Client: The target is the toxin RelE2 from Caulobacterales, with this sequence: MAQVVWTWRALADLTAIRDYIGQFSPLAAQRMALRLKTAADSLAEYPERGRLATATLRELVVVPPYVIRYYVADGLVHIVRIRHAARL

The starting design is a 93-residue minibinder: DPELEDELIVGVHKLIMLVAKADPNDPEDRRRYFRRMMRKARRNMRKVREIAGGDEEILERARERLRKVREYLRGRGPLRGYAEEFLRFVEEQ

Consultant: Every structure and binding effect here comes from a prediction model, so treat each as a presumably sensible guess rather than a measurement.

Client: What does Glu3→Asp do in the binder's first helix?

Consultant: The modelled interface improves greatly, and this mutant becomes the current lead. Asp3 keeps the salt bridge to target Arg69 and also rests against target Thr54. Binder Glu7 gains hydrogen bonds to Thr54 and the backbone of target Thr56, although binder Lys21 loses its salt bridge to target Asp74. The shorter side chain probably lets the helix settle closer while supplying the same charge.

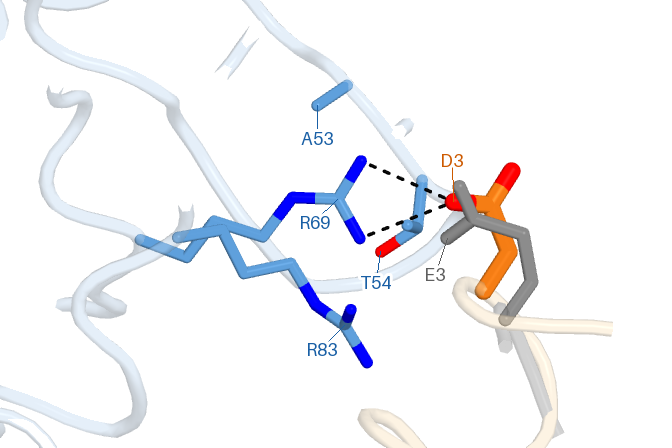
Glu3→Asp, with the old side chain gray, the new one orange, and target Ala53, Thr54, Arg69 and Arg83 blue. Only one of the repeated predictions is pictured each time, with dashes for its possible hydrogen bonds; the text counts only contacts that most of the models share.

Client: What about Met17→Lys, further along that helix?

Consultant: The modelled interface deteriorates, so Met17 stays. Lysine lies against target His78 just as methionine does, and binder Pro2 even gains contact with target Leu88. The contacts therefore don't explain the decline, though this spot may prefer an uncharged side chain.

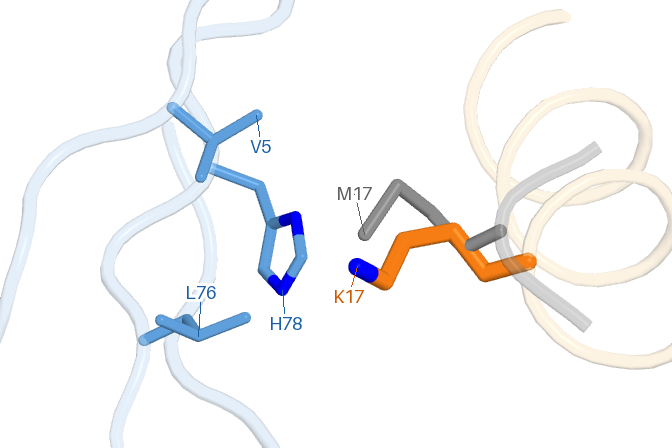
Met17→Lys beside target Val5, Leu76 and His78.

Client: And Arg65→Asn, in the binder's third helix?

Consultant: This improves the modelled interface, making Glu3→Asp + Arg65→Asn the current lead. Arg65 holds a positive charge near target Arg9, whereas neutral Asn65 sits against target Trp8. Binder Glu5 also gains salt bridges to target Arg81 and Arg83, and binder Pro2 meets target Leu88. Relief of charge repulsion is a likely reason.

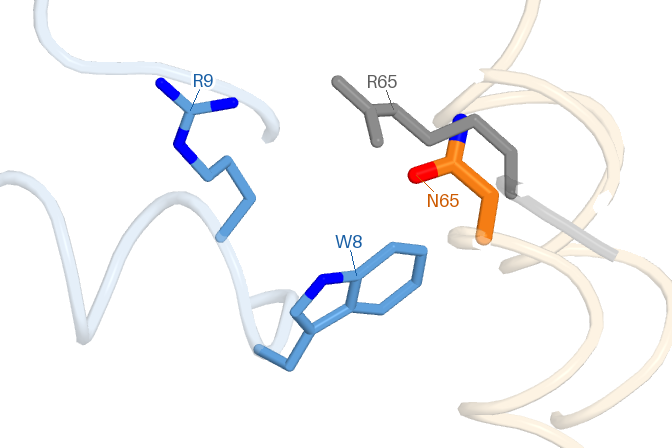
Arg65→Asn with target Trp8 and Arg9.

Client: How does Val10→Asn fare in the first helix?

Consultant: The modelled interface deteriorates sharply. Val10 nestles among target Leu57, Tyr71 and Val80, and with asparagine the binder has no reliable placement. Presumably a polar amide is costly to bury on this hydrophobic patch of the target's strands.

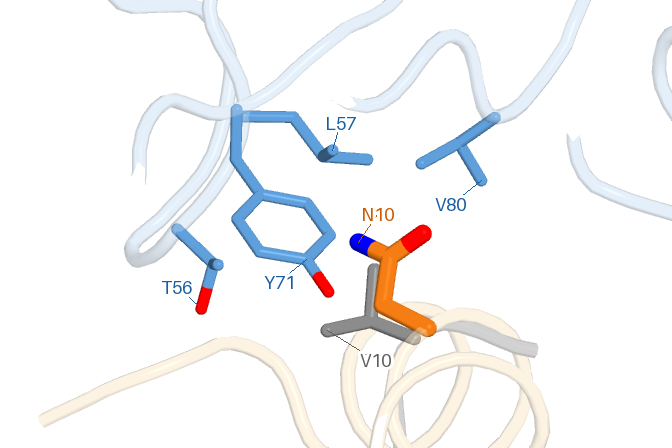
Val10→Asn laid onto the lead's pose, with target Thr56, Leu57, Tyr71 and Val80.

Client: Back at binder position 65, what happens with Asn65→Phe?

Consultant: There is a large deterioration in the modelled interface, and Asn65 is kept. An aromatic ring might seem a natural partner for target Trp8, which the asparagine touches, but the mutant yields no trustworthy pose. It may be too bulky here, though there are no new contacts to confirm that.

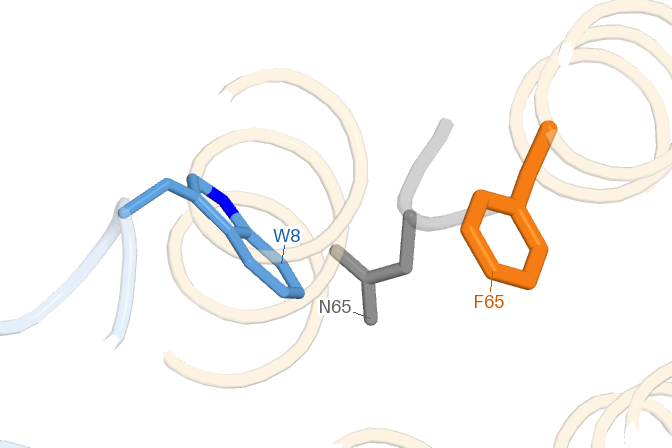
Asn65→Phe superimposed on the lead's pose, next to target Trp8.

Client: What comes of Glu28→Arg in the binder's second helix?

Consultant: The modelled interface is essentially unchanged, so the mutation isn't carried forward. Neither side chain makes lasting contact with the target, which probably explains why reversing the charge is tolerated. The salt bridge from binder Lys21 to target Asp74 reappears without evident benefit.

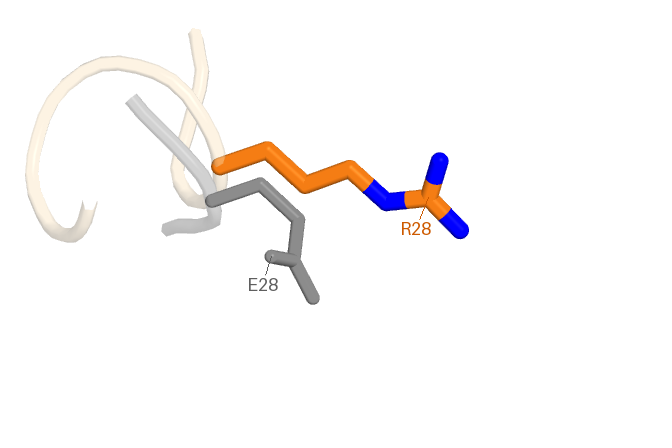
Glu28→Arg, with no target residue near enough to draw.

Client: And Asp6→Gln in the first helix?

Consultant: That makes the modelled interface deteriorate severely. Asp6 forms salt bridges with target Arg69, Arg81 and Arg83, while the glutamine mutant cannot be placed with confidence. An amide can form hydrogen bonds, but it lacks the negative charge that this arginine cluster appears to need.

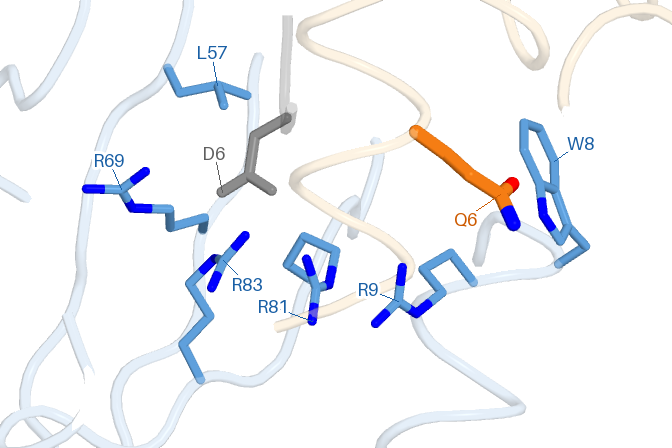
Asp6→Gln laid onto the lead's pose, with target residues including Arg69, Arg81 and Arg83.

Client: What is the effect of Lys68→Arg in the third helix?

Consultant: The modelled interface holds about level, and the current lead keeps Lys68. Both long, positive side chains lean on target Trp8, so they seem interchangeable here. A backbone hydrogen bond between binder Pro2 and target Arg83 disappears at little apparent cost.

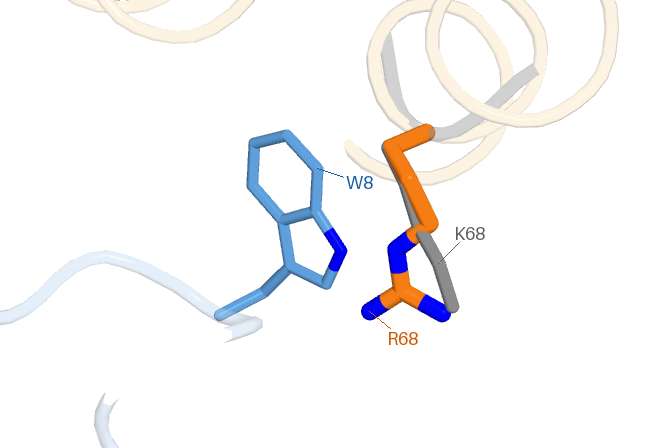
Lys68→Arg alongside target Trp8.

Client: How about Pro2→Ala, at the start of the binder?

Consultant: It leaves the modelled interface much as it is. Alanine retains the backbone hydrogen bond to target Arg83 but gives up proline's contact with target Leu88, suggesting that this contact contributes little. Pro2 stays.

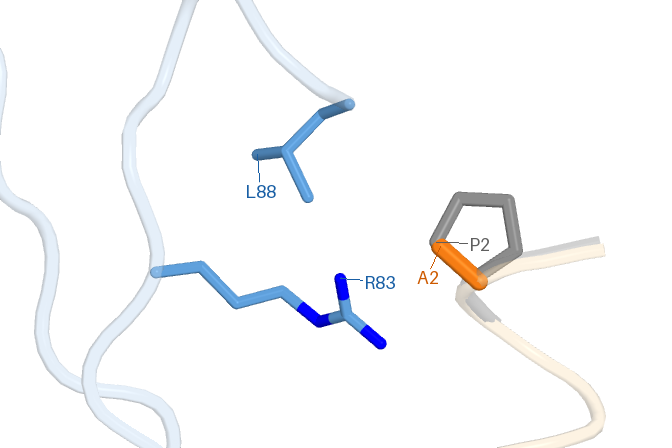
Pro2→Ala near target Arg83 and Leu88.

Client: What does Asp3→His do next door?

Consultant: The modelled interface deteriorates. Histidine still touches target Thr54, but a hydrogen bond replaces the salt bridge to target Arg69. Binder Pro2 also loses its contacts with target Arg83 and Leu88, and binder Glu5 its salt bridge to Arg83. A larger, mostly neutral side chain seems to anchor this end of the helix less well.

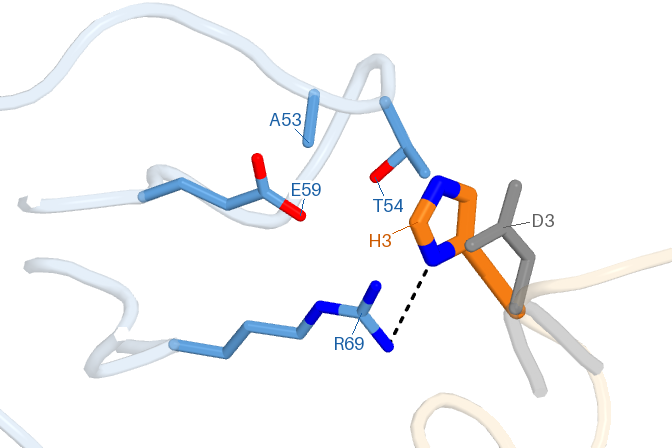
Asp3→His with target Ala53, Thr54, Glu59 and Arg69.

Client: How does the Val10→Tyr mutant compare with the current lead?

Consultant: Its modelled interface deteriorates a great deal. Tyrosine keeps valine's contacts with target Leu57, Tyr71 and Val80 and reaches target His78, while binder Asp6 gains packing against target Arg83. However, binder His13 and Lys14 both lose contact with Tyr71. The big ring plausibly crowds its neighbours off the target, so one residue can touch more while the overall fit suffers.

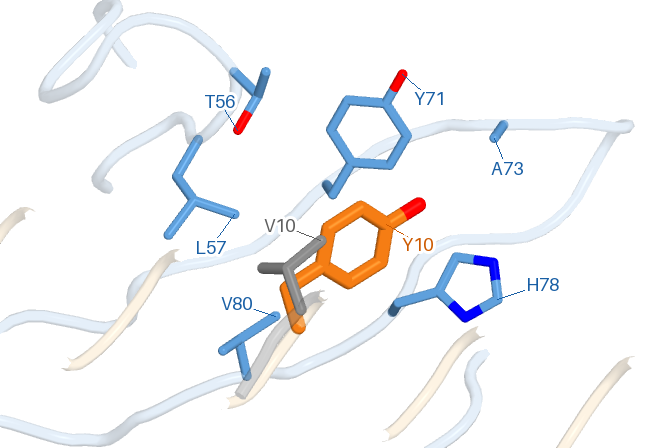
Val10→Tyr among target residues including Leu57, Tyr71, His78 and Val80.

Client: And Val10→Ile at the same position?

Consultant: There is no appreciable change in the modelled interface, so Val10 remains. Isoleucine covers the same target residues, Leu57, Tyr71 and Val80. Binder Ile9 gains contact with target Arg81, while hydrogen bonds are lost from binder Pro2 to target Arg83 and from binder Glu7 to target Thr54 and Thr56. Taken with asparagine and tyrosine, this suggests the patch suits a compact, branched hydrophobic residue.

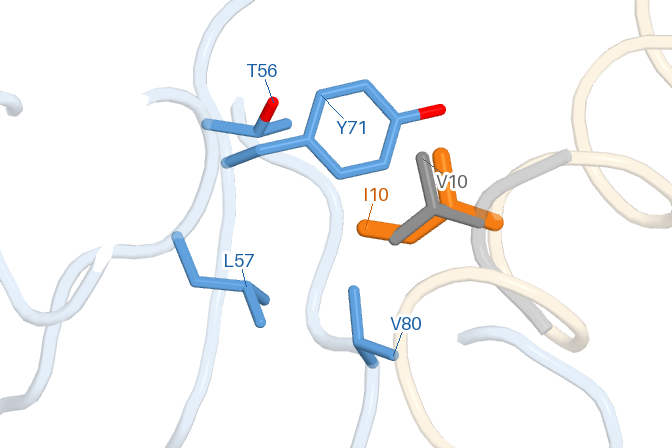
Val10→Ile with target Thr56, Leu57, Tyr71 and Val80.

Client: What happens with Asp6→Ala?

Consultant: The modelled interface deteriorates drastically, and no dependable pose emerges. A methyl group cannot replace aspartate's salt bridges to target Arg69, Arg81 and Arg83. Since both small alanine and polar glutamine fare badly, the missing charge is the likeliest common cause.

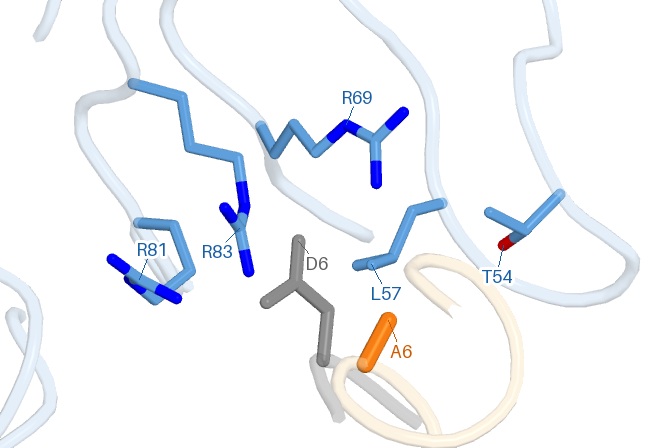
Asp6→Ala overlaid on the lead's pose, with target Thr54, Leu57, Arg69, Arg81 and Arg83.

Client: What about Val12→Ala, also in the first helix?

Consultant: The modelled interface improves, and the current lead becomes Glu3→Asp + Val12→Ala + Arg65→Asn. Alanine still touches target Trp8, as valine does, and binder Ile9 gains contact with target Arg81. The smaller side chain may let the helix sit more comfortably against the bulky tryptophan. The Ile9 contact alone is a doubtful explanation, since it also appears with Val10→Ile.

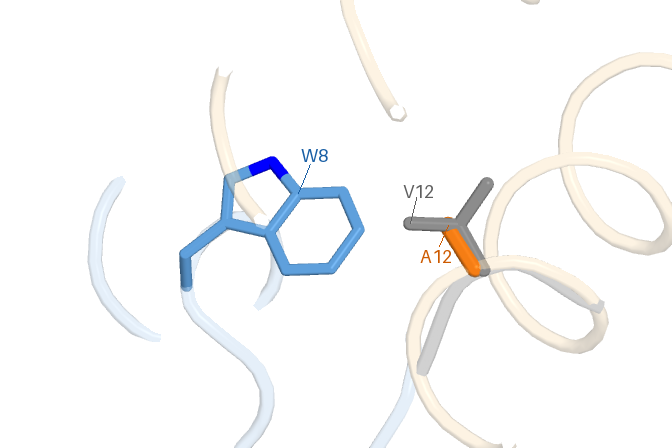
Val12→Ala beside target Trp8.

Client: How does Lys68→His turn out?

Consultant: The modelled interface stays about the same, and the mutation is not adopted. Histidine lies against target Trp8 as lysine does. With arginine also tolerated, this binder position seems fairly indifferent to side-chain shape.

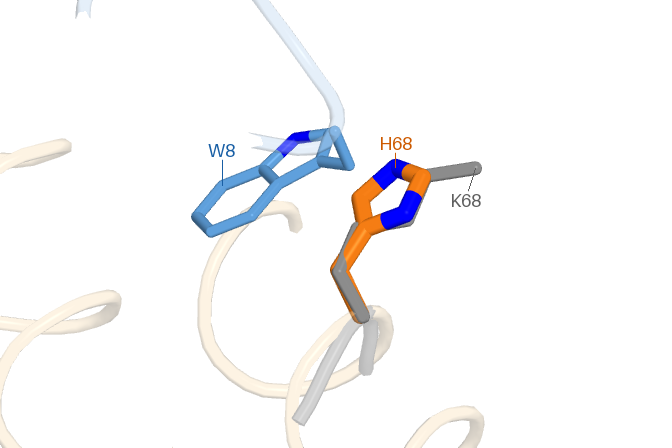
Lys68→His next to target Trp8.

Client: And Glu5→Lys in the first helix?

Consultant: Here the modelled interface deteriorates steeply. Glu5 pairs with target Arg9, Arg81 and Arg83, whereas the lysine mutant has no convincing position on the target. Reversing the charge probably turns attraction to those arginines into repulsion.

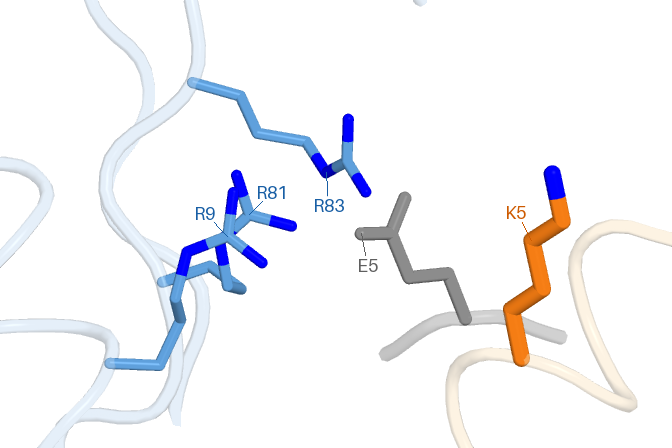
Glu5→Lys laid onto the lead's pose, with target Arg9, Arg81 and Arg83.

Client: What does Met17→Glu do?

Consultant: It causes a large deterioration of the modelled interface. Methionine rests on target His78, but glutamate finds no steady partner. The binder shifts, and its Glu5 loses the salt bridges to target Arg9 and Arg81. With lysine also unfavorable, position 17 appears to prefer a nonpolar side chain to either charge.

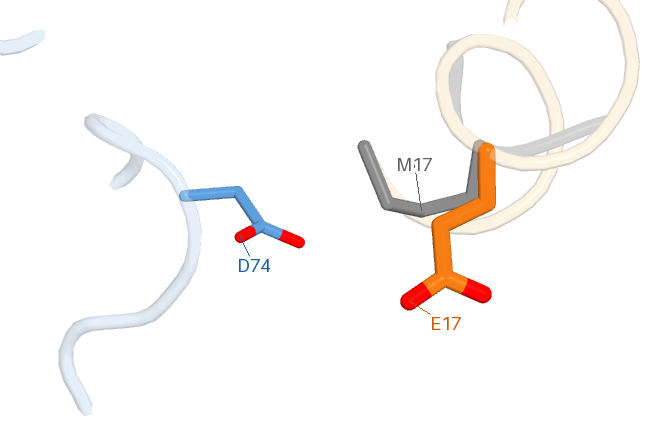
Met17→Glu with the lead laid onto the mutant's pose, showing target Asp74.

Client: How does Asp3→Gln fare?

Consultant: The modelled interface deteriorates heavily, so Asp3 stays. Aspartate touches target Thr54 and pairs with target Arg69, while the glutamine mutant's placement is too uncertain to read contacts from. Glutamine is both longer and uncharged, and the glutamate and histidine variants suggest that size and charge each matter here.

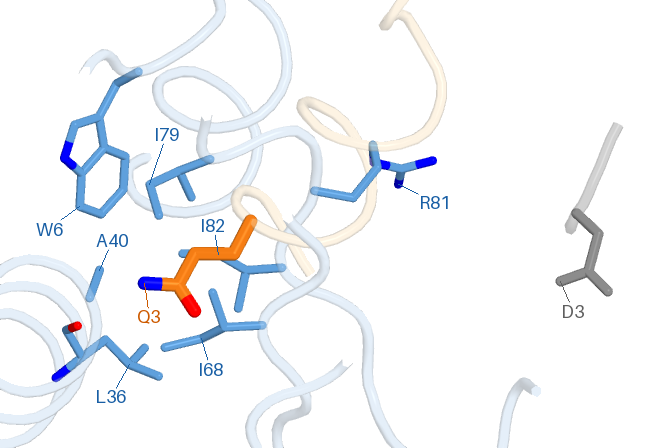
Asp3→Gln superimposed on the lead's pose, with target residues including Ile68, Ile79, Arg81 and Ile82.

Client: Which design comes out best overall?

Consultant: It is the current lead, Glu3→Asp + Val12→Ala + Arg65→Asn. Its modelled interface is greatly improved over the starting design's and is predicted with confidence. Its sequence is: DPDLEDELIVGAHKLIMLVAKADPNDPEDRRRYFRRMMRKARRNMRKVREIAGGDEEILERARENLRKVREYLRGRGPLRGYAEEFLRFVEEQ

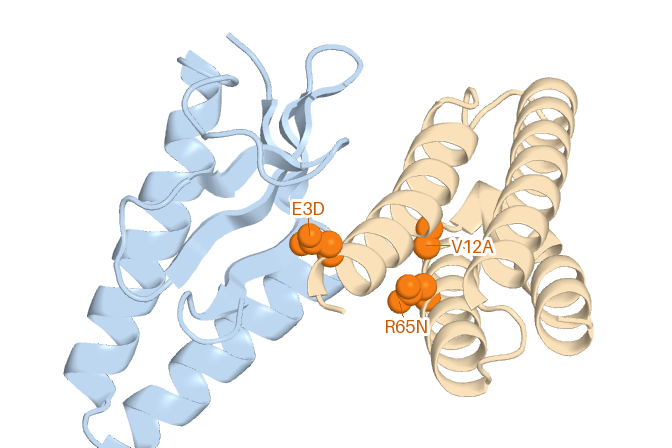
The whole final complex, with the target pale blue, the binder pale orange, and the side chains from Glu3→Asp + Val12→Ala + Arg65→Asn as orange spheres.

Client: So what does this target want from a binder?

Consultant: The predictions favor an interface carried mainly by the binder's first helix, with an acidic beginning facing the target's arginines. That means a short aspartate at binder position 3 for target Arg69, glutamate at 5 for target Arg9, Arg81 and Arg83, and aspartate at 6 for Arg69, Arg81 and Arg83. Binder Glu7 adds hydrogen bonds to target Thr54 and Thr56.

Further along, they favor closely fitted nonpolar side chains: valine or isoleucine at binder position 10 against target Leu57, Tyr71 and Val80, a small alanine at 12 against target Trp8, and methionine at 17 against target His78. Binder Ile9, His13, Lys14 and Ile16 also line the interface, although no mutant tests them. In the third helix, neutral asparagine suits position 65 beside Trp8, while position 68 accepts lysine, arginine or histidine.

For predicted binding, avoid removing or reversing the negative charges at binder positions 3, 5 and 6, or lengthening the side chain at 3. The predictions also disfavor a polar amide or large ring at 10, either charge at 17, and arginine or phenylalanine at 65.